# Minibinder mutations against a pentapeptide repeat-containing protein

The target was a pentapeptide repeat-containing protein from Alphaproteobacteria.

Target sequence: MADAPAPITRPLNVANDLSVSDIRDVDFSLFDLFAAEMMLGRSLVQGKTITGCRIQGPAVMLASTGVTFSGVNFGDNGGDIRNLILRSEGTKAIGTIPFRDCAFVNCEFYGVGFTGDAAFLEQVRALQTTSLPES

Starting binder sequence: SIYPIIPILIFLLREIIALKRDPGSDPRFYRYMEYNFRYYLRLYRDNEEIYRNEEFRRLYREFLAM

The two are predicted to dock like this:
């Protein structure tokens, strides 16, 4: 299994514009990304490539078709990945931030939960990453 | 302009109210949406147009009664 990518060490660089499709080397909350889409009249985050970003919760991502992770580091959570995964038992995506056709490349997540179908949740569980969840 | 923030607050309130009505959901869903609602409301709390919005006022009263 490939090792987690090196931690992002650059200084804090708070995102100024999250409405673009190619988001690089900035830091933001997951909800702020969704809020930027809502300001454009959209109801999900779609079609974005997000590279080298530190992404903070608290929030739950609903990952649907086309969401991929490459080189993702969930931070150091003391070894309990289960705090990152939430199952939604047959309900609609109430309480989540919906994503579609987004690629996360060399990103770190902090305090973000994940939900989706069972196959997606297994992919997240299998990732060789370190997480730093808020609680 | 505060126009874009009002839809965000209304979305959050609707999600919070819907989550309260769904006792089977993971409590983190509710807590996370409530956190984001309170964060955004605090950020714009001095903007009186928010509190004049009819839909926001109706949902906010429901939220406060919870």
């Amino acid at each position: 299994m490939a090792d987690a990518p090196a931690p992002i060490t650059r200084p804090l660089n708070v995102a100024n514009d999250l409405s673009v499709s190619d988001i690089r080397d900035v830091d933001f909350s997951l909800f702020d990304l969704f809020a930027a889409e809502m300001m454009l009249g959209r109801s999900l985050v779609q079609g974005k490539t997000i590279t080298g970003c530190r992404i903070q919760g608290p929030a739950v991502m609903l990952a649907s078709t086309g969401v991929t992770f490459s080189g993702v580091n969930f931070g150091d959570n003391g070894g309990d990945i289960r705090n990152l995964i939430l199952r939604s038992e047959g309900t609609k995506a109430i309480g989540t931030i919906p994503f579609r056709d987004c690629a996360f490349v060399n990103c770190e997540f902090y305090g973000v939960g994940f939900t989706g179908d069972a196959a997606f949740l297994e992919q997240v569980r299998a990732l060789q990453t370190t997480s730093l969840p808020e609680s | 302009s505060i126009y874009p923030i009002i839809p965000i607050l209304i979305f959050l309130l609707r999600e919070i109210i819907a989550l309260k009505r769904d006792p089977g959901s993971d409590p983190r869903f509710y807590r996370y949406m409530e956190y984001n609602f309170r964060y955004y409301l605090r950020l714009y709390r001095d903007n009186e147009e928010i509190y004049r919005n009819e839909e926001f006022r109706r949902l906010y009263r429901e939220f406060l009664a919870m």

Every structure and every effect on binding below was a computational prediction, not a measurement.

## Trial 1: Y40F

Y40F was logged as likely to bind far more loosely than the running best, the starting design. Binder Y40, in helix 2, had packed against target F31 and hydrogen-bonded to target D32. Phenylalanine kept the ring without the hydroxyl, and the variant could not be placed reliably on the target, suggesting that the hydrogen bond mattered.

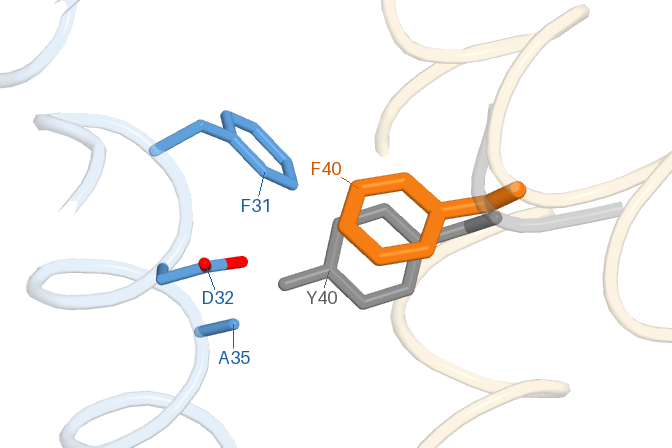
Y40F, with the old side chain in gray, the new one in orange, and target F31, D32 and A35 in blue. Dashes in these pictures mark polar contacts in a single prediction; the discussion ignores those that don't recur across predictions.

## Trial 2: L19Q

As for L19Q, this binder was predicted to hold the target far more loosely than the running best. Binder L19, in helix 1, had rested on target loop residues I94 and G95. With glutamine, no dependable binding arrangement emerged, perhaps because a polar amide was a poor partner for that nonpolar patch.

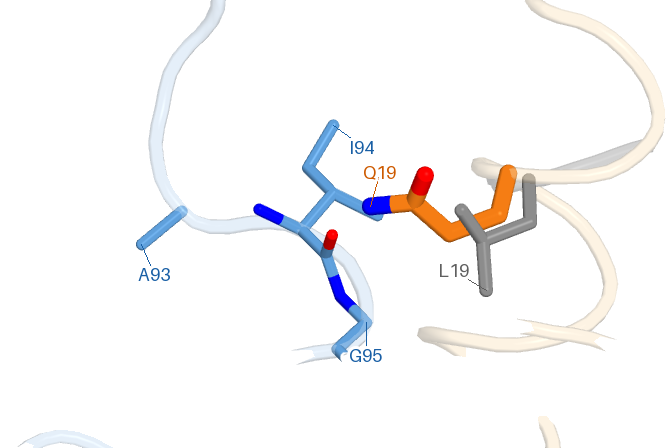
L19Q laid onto the earlier design's pose, beside target A93, I94 and G95.

## Trial 3: Y40I

With Y40I in place, predicted engagement of the target was far worse than for the running best. Isoleucine offered neither the ring that had met target F31 nor the hydroxyl that had bonded to target D32, and the binder's placement became uncertain. Hydrophobicity alone appeared insufficient here.

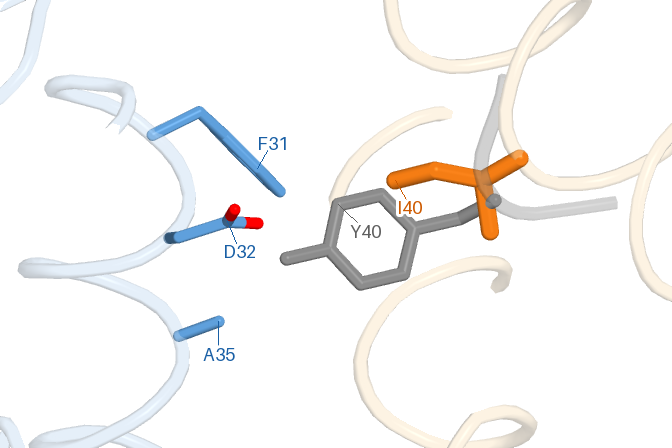
Y40I near target F31, D32 and A35.

## Trial 4: Y32R

Computed affinity following Y32R turned out far lower than that of the running best. Binder Y32, in helix 2, had covered target P58 and the adjoining strand residues A59 and V60. The variant gave no trustworthy complex. A flexible, charged side chain probably suited this nonpolar surface less than a ring did.

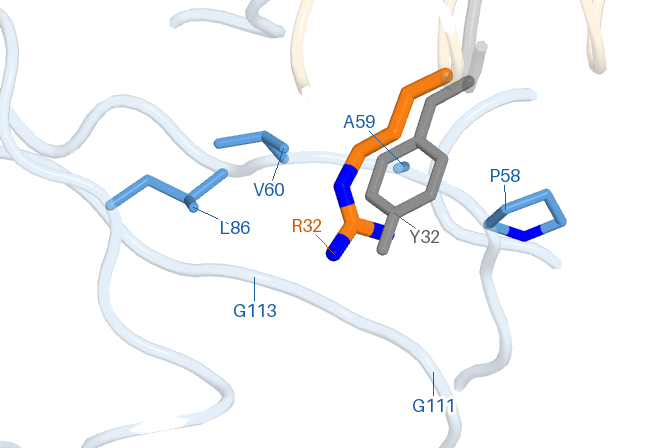
Y32R with target residues including P58, A59, V60 and L86.

## Trial 5: L12K

L12K registered as a likely much looser binder than the running best. Binder L12, in helix 1, had leaned on the ring of target F31, and with lysine the binding mode was unresolved. The likely cost was bringing a charge into a hydrophobic contact.

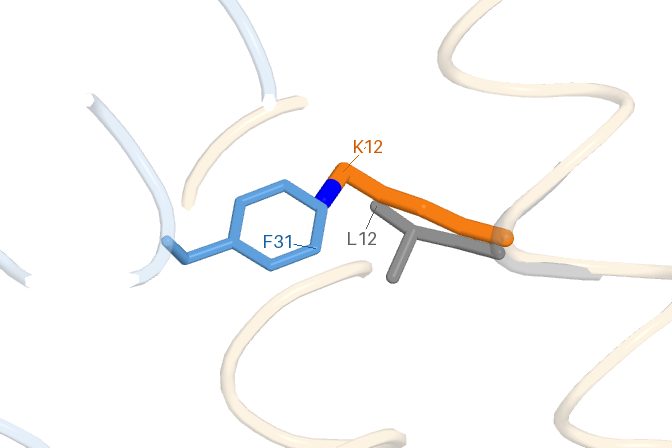
L12K laid onto the earlier design's pose, beside target F31.

## Trial 6: F29L

In the case of F29L, the binder was predicted to grip the target more tightly, and it became the running best. Binder F29, in helix 2, had touched target V60, L86, G95 and T96, and leucine kept all of these except T96. The smaller hydrophobic side chain may have fitted more comfortably, though the contacts alone did not explain the gain.

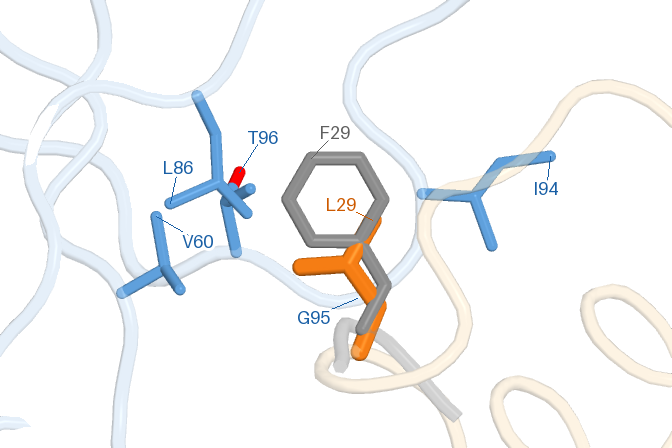
F29L among target V60, L86, I94, G95 and T96.

## Trial 7: I8M

With I8M in place, the target was expected to be engaged less well than by the running best. Binder I8, in helix 1, had sat against target helix residues F31, A35, M38 and M39. Methionine lost target M39, while binder Y3 gained a contact with target A35. The longer, unbranched side chain possibly filled the site less neatly.

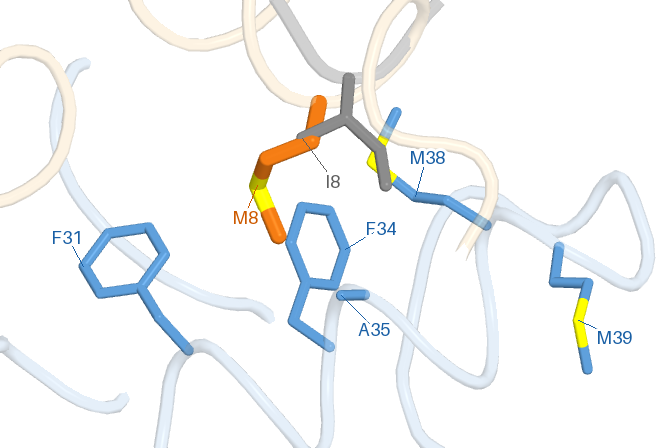
I8M against target F31, F34, A35, M38 and M39.

## Trial 8: R28N

Predicted affinity after R28N fell far below that of the running best. Binder R28, in helix 2, had hydrogen-bonded to the backbone of target N83 and lain against target L86. The variant had no convincing bound position. Asparagine could also donate hydrogen bonds, but was probably too short to span the gap.

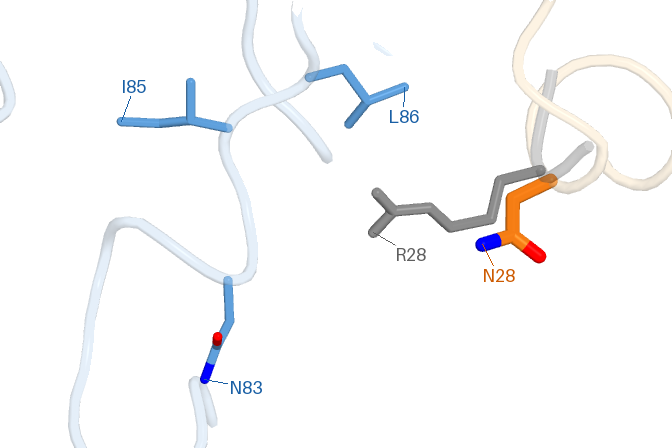
R28N laid onto the earlier design's pose, near target N83, I85 and L86.

## Trial 9: Y40W

Y40W was logged as likely far looser than the running best. Tryptophan kept binder position 40 aromatic, yet the complex could not be modelled with confidence. Its larger ring and differently placed donor presumably could not reproduce tyrosine's fit against target F31 and D32. Like phenylalanine and isoleucine, it lacked the hydroxyl.

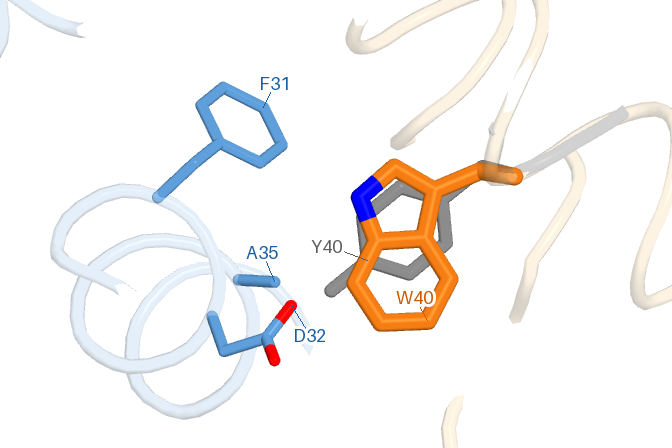
Y40W laid onto the earlier design's pose, near target F31, D32 and A35.

## Trial 10: L29K

For L29K, the prediction was far looser binding than with the running best. Binder L29 had nestled against target V60, L86 and G95, whereas the lysine variant found no reliable placement. Since both phenylalanine and leucine had been accommodated, the site appeared to need a nonpolar occupant.

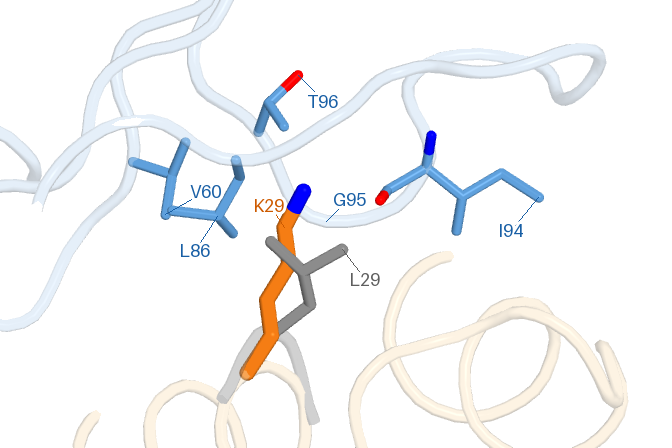
L29K laid onto the earlier design's pose, among target V60, L86, I94, G95 and T96.

## Trial 11: F11N

With F11N in place, modelled engagement was far poorer than for the running best. Binder F11, in helix 1, had joined a hydrophobic cluster of target F31, F34 and M38. Asparagine left the bound arrangement in doubt, plausibly because a small polar group could not replace the ring's broad packing surface.

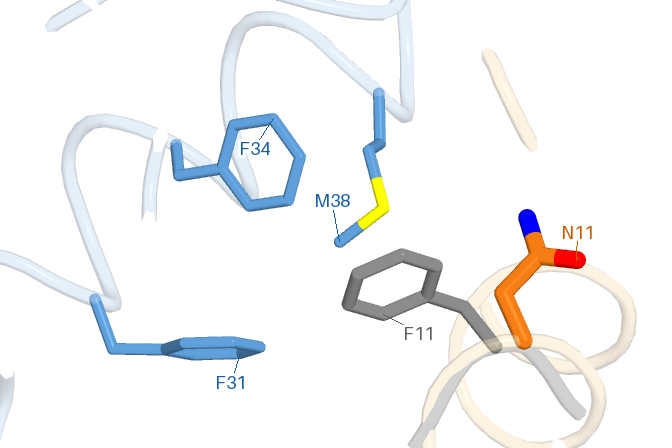
F11N laid onto the earlier design's pose, facing target F31, F34 and M38.

## Trial 12: Y32M

Expected affinity following Y32M came out lower than that of the running best. Methionine still reached target P58, A59 and V60, so the contacts did not account for the drop. A flexible chain may have covered them less snugly than tyrosine's flat ring, a shape that often packs well on proline.

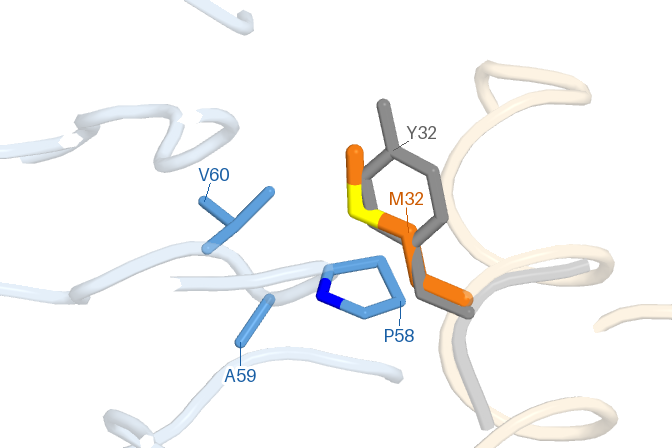
Y32M over target P58, A59 and V60.

## Trial 13: Y32L

Y32L registered as likely to bind far more weakly than the running best. Leucine retained target P58 and A59 but lost target V60. Given the milder setback with methionine and the large one with arginine, this binder position seemed to need an uncharged side chain that reached across the whole patch.

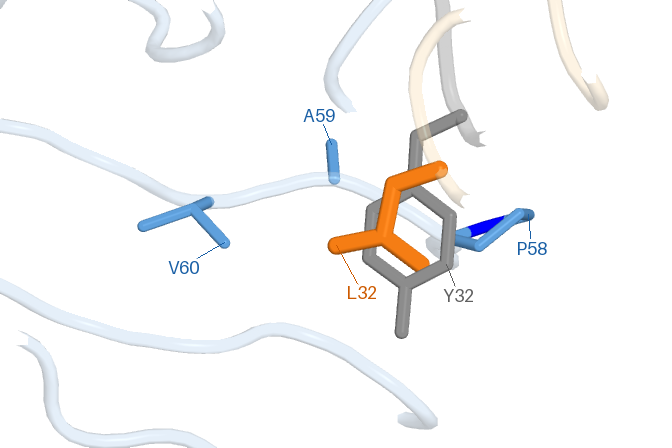
Y32L over target P58, A59 and V60.

## Trial 14: R28T

As for R28T, binding was predicted to be looser than with the running best. Threonine made no lasting target contact, giving up arginine's bond to the target N83 backbone and its packing on target L86. Reach again seemed important, although the contacts left open why threonine cost less than asparagine.

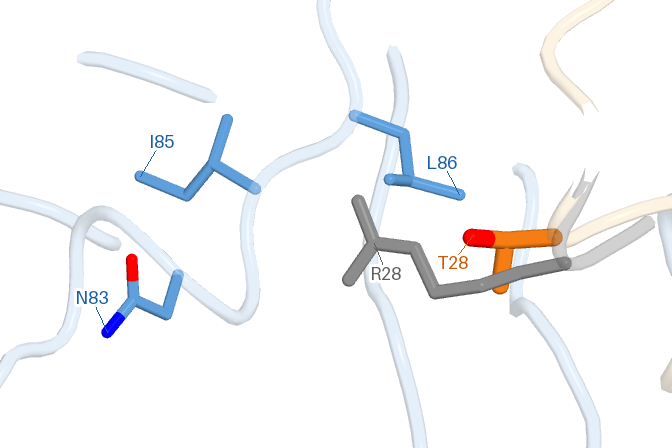
R28T near target N83, I85 and L86.

## Trial 15: I8V

With I8V in place, the target was predicted to be engaged better, and the mutation joined F29L in the running best. Valine touched target F31, A35, M38 and M39 just as isoleucine had, so no new contact explained the gain. Together with I8M, the result suggested a tight site that preferred a compact, branched side chain.

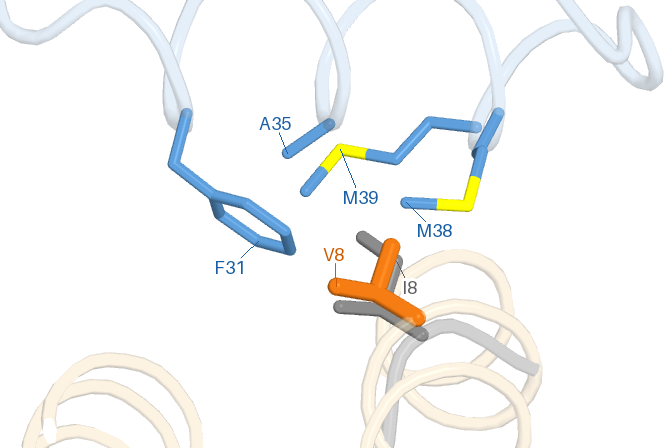
I8V against target F31, A35, M38 and M39.

## Trial 16: Y39R

Computed affinity following Y39R turned out higher, and the variant became the running best. Binder Y39, in helix 2, had only grazed target D32. Arginine formed a salt bridge with that aspartate and a hydrogen bond to target S29. These polar interactions presumably outweighed the accompanying loss of contact between binder L19 and target G95.

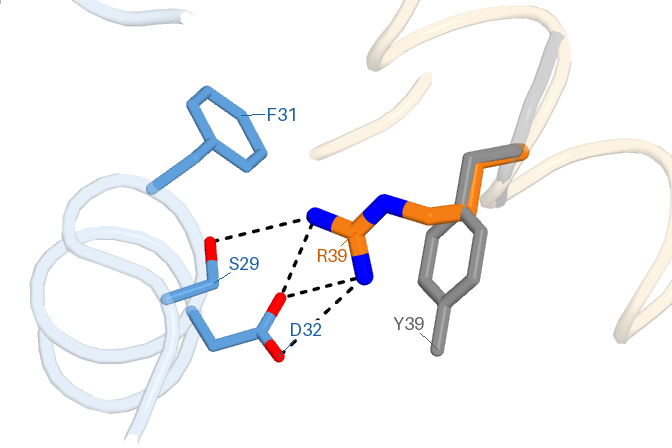
Y39R beside target S29, F31 and D32.

## F29L+I8V+Y39R

The best design overall carried F29L+I8V+Y39R. Its predicted binding was far better than that of the start, and its interface was modelled with confidence.

Final binder sequence: SIYPIIPVLIFLLREIIALKRDPGSDPRLYRYMEYNFRRYLRLYRDNEEIYRNEEFRRLYREFLAM

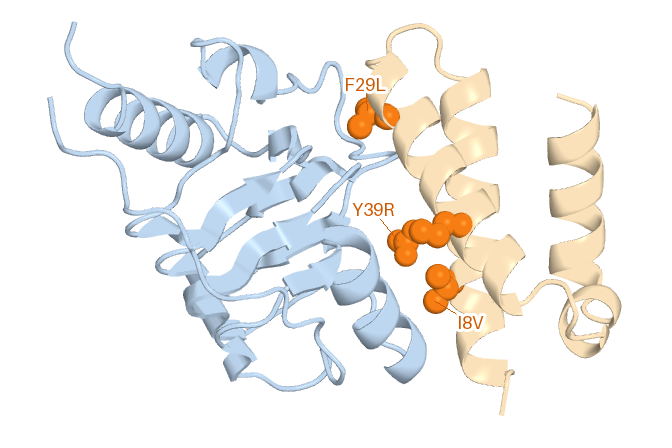
The final complex, with the target in pale blue, the binder in pale orange and the side chains changed by F29L+I8V+Y39R as orange spheres.

## What the target wanted from a binder

On binder helix 1, the predictions favored hydrophobic side chains: compact V8, aromatic F11 and aliphatic L12 around target F31, and L19 against target I94. On binder helix 2, they favored leucine at 29 against target V60 and L86, and tyrosine at 32 across target P58, A59 and V60.

The favored polar contacts appeared to depend on reach and geometry. Binder R28 extended to the backbone of target N83, binder R39 met target S29 and D32, and binder Y40 combined packing on target F31 with a hydrogen bond to target D32.

In the binder, the predictions argued against lysine at 12 or 29, polar amides at 11 or 19, methionine at 8 and short side chains at 28. Every replacement tried for binder Y32 or Y40 was also disfavored, even the removal of just the Y40 hydroxyl.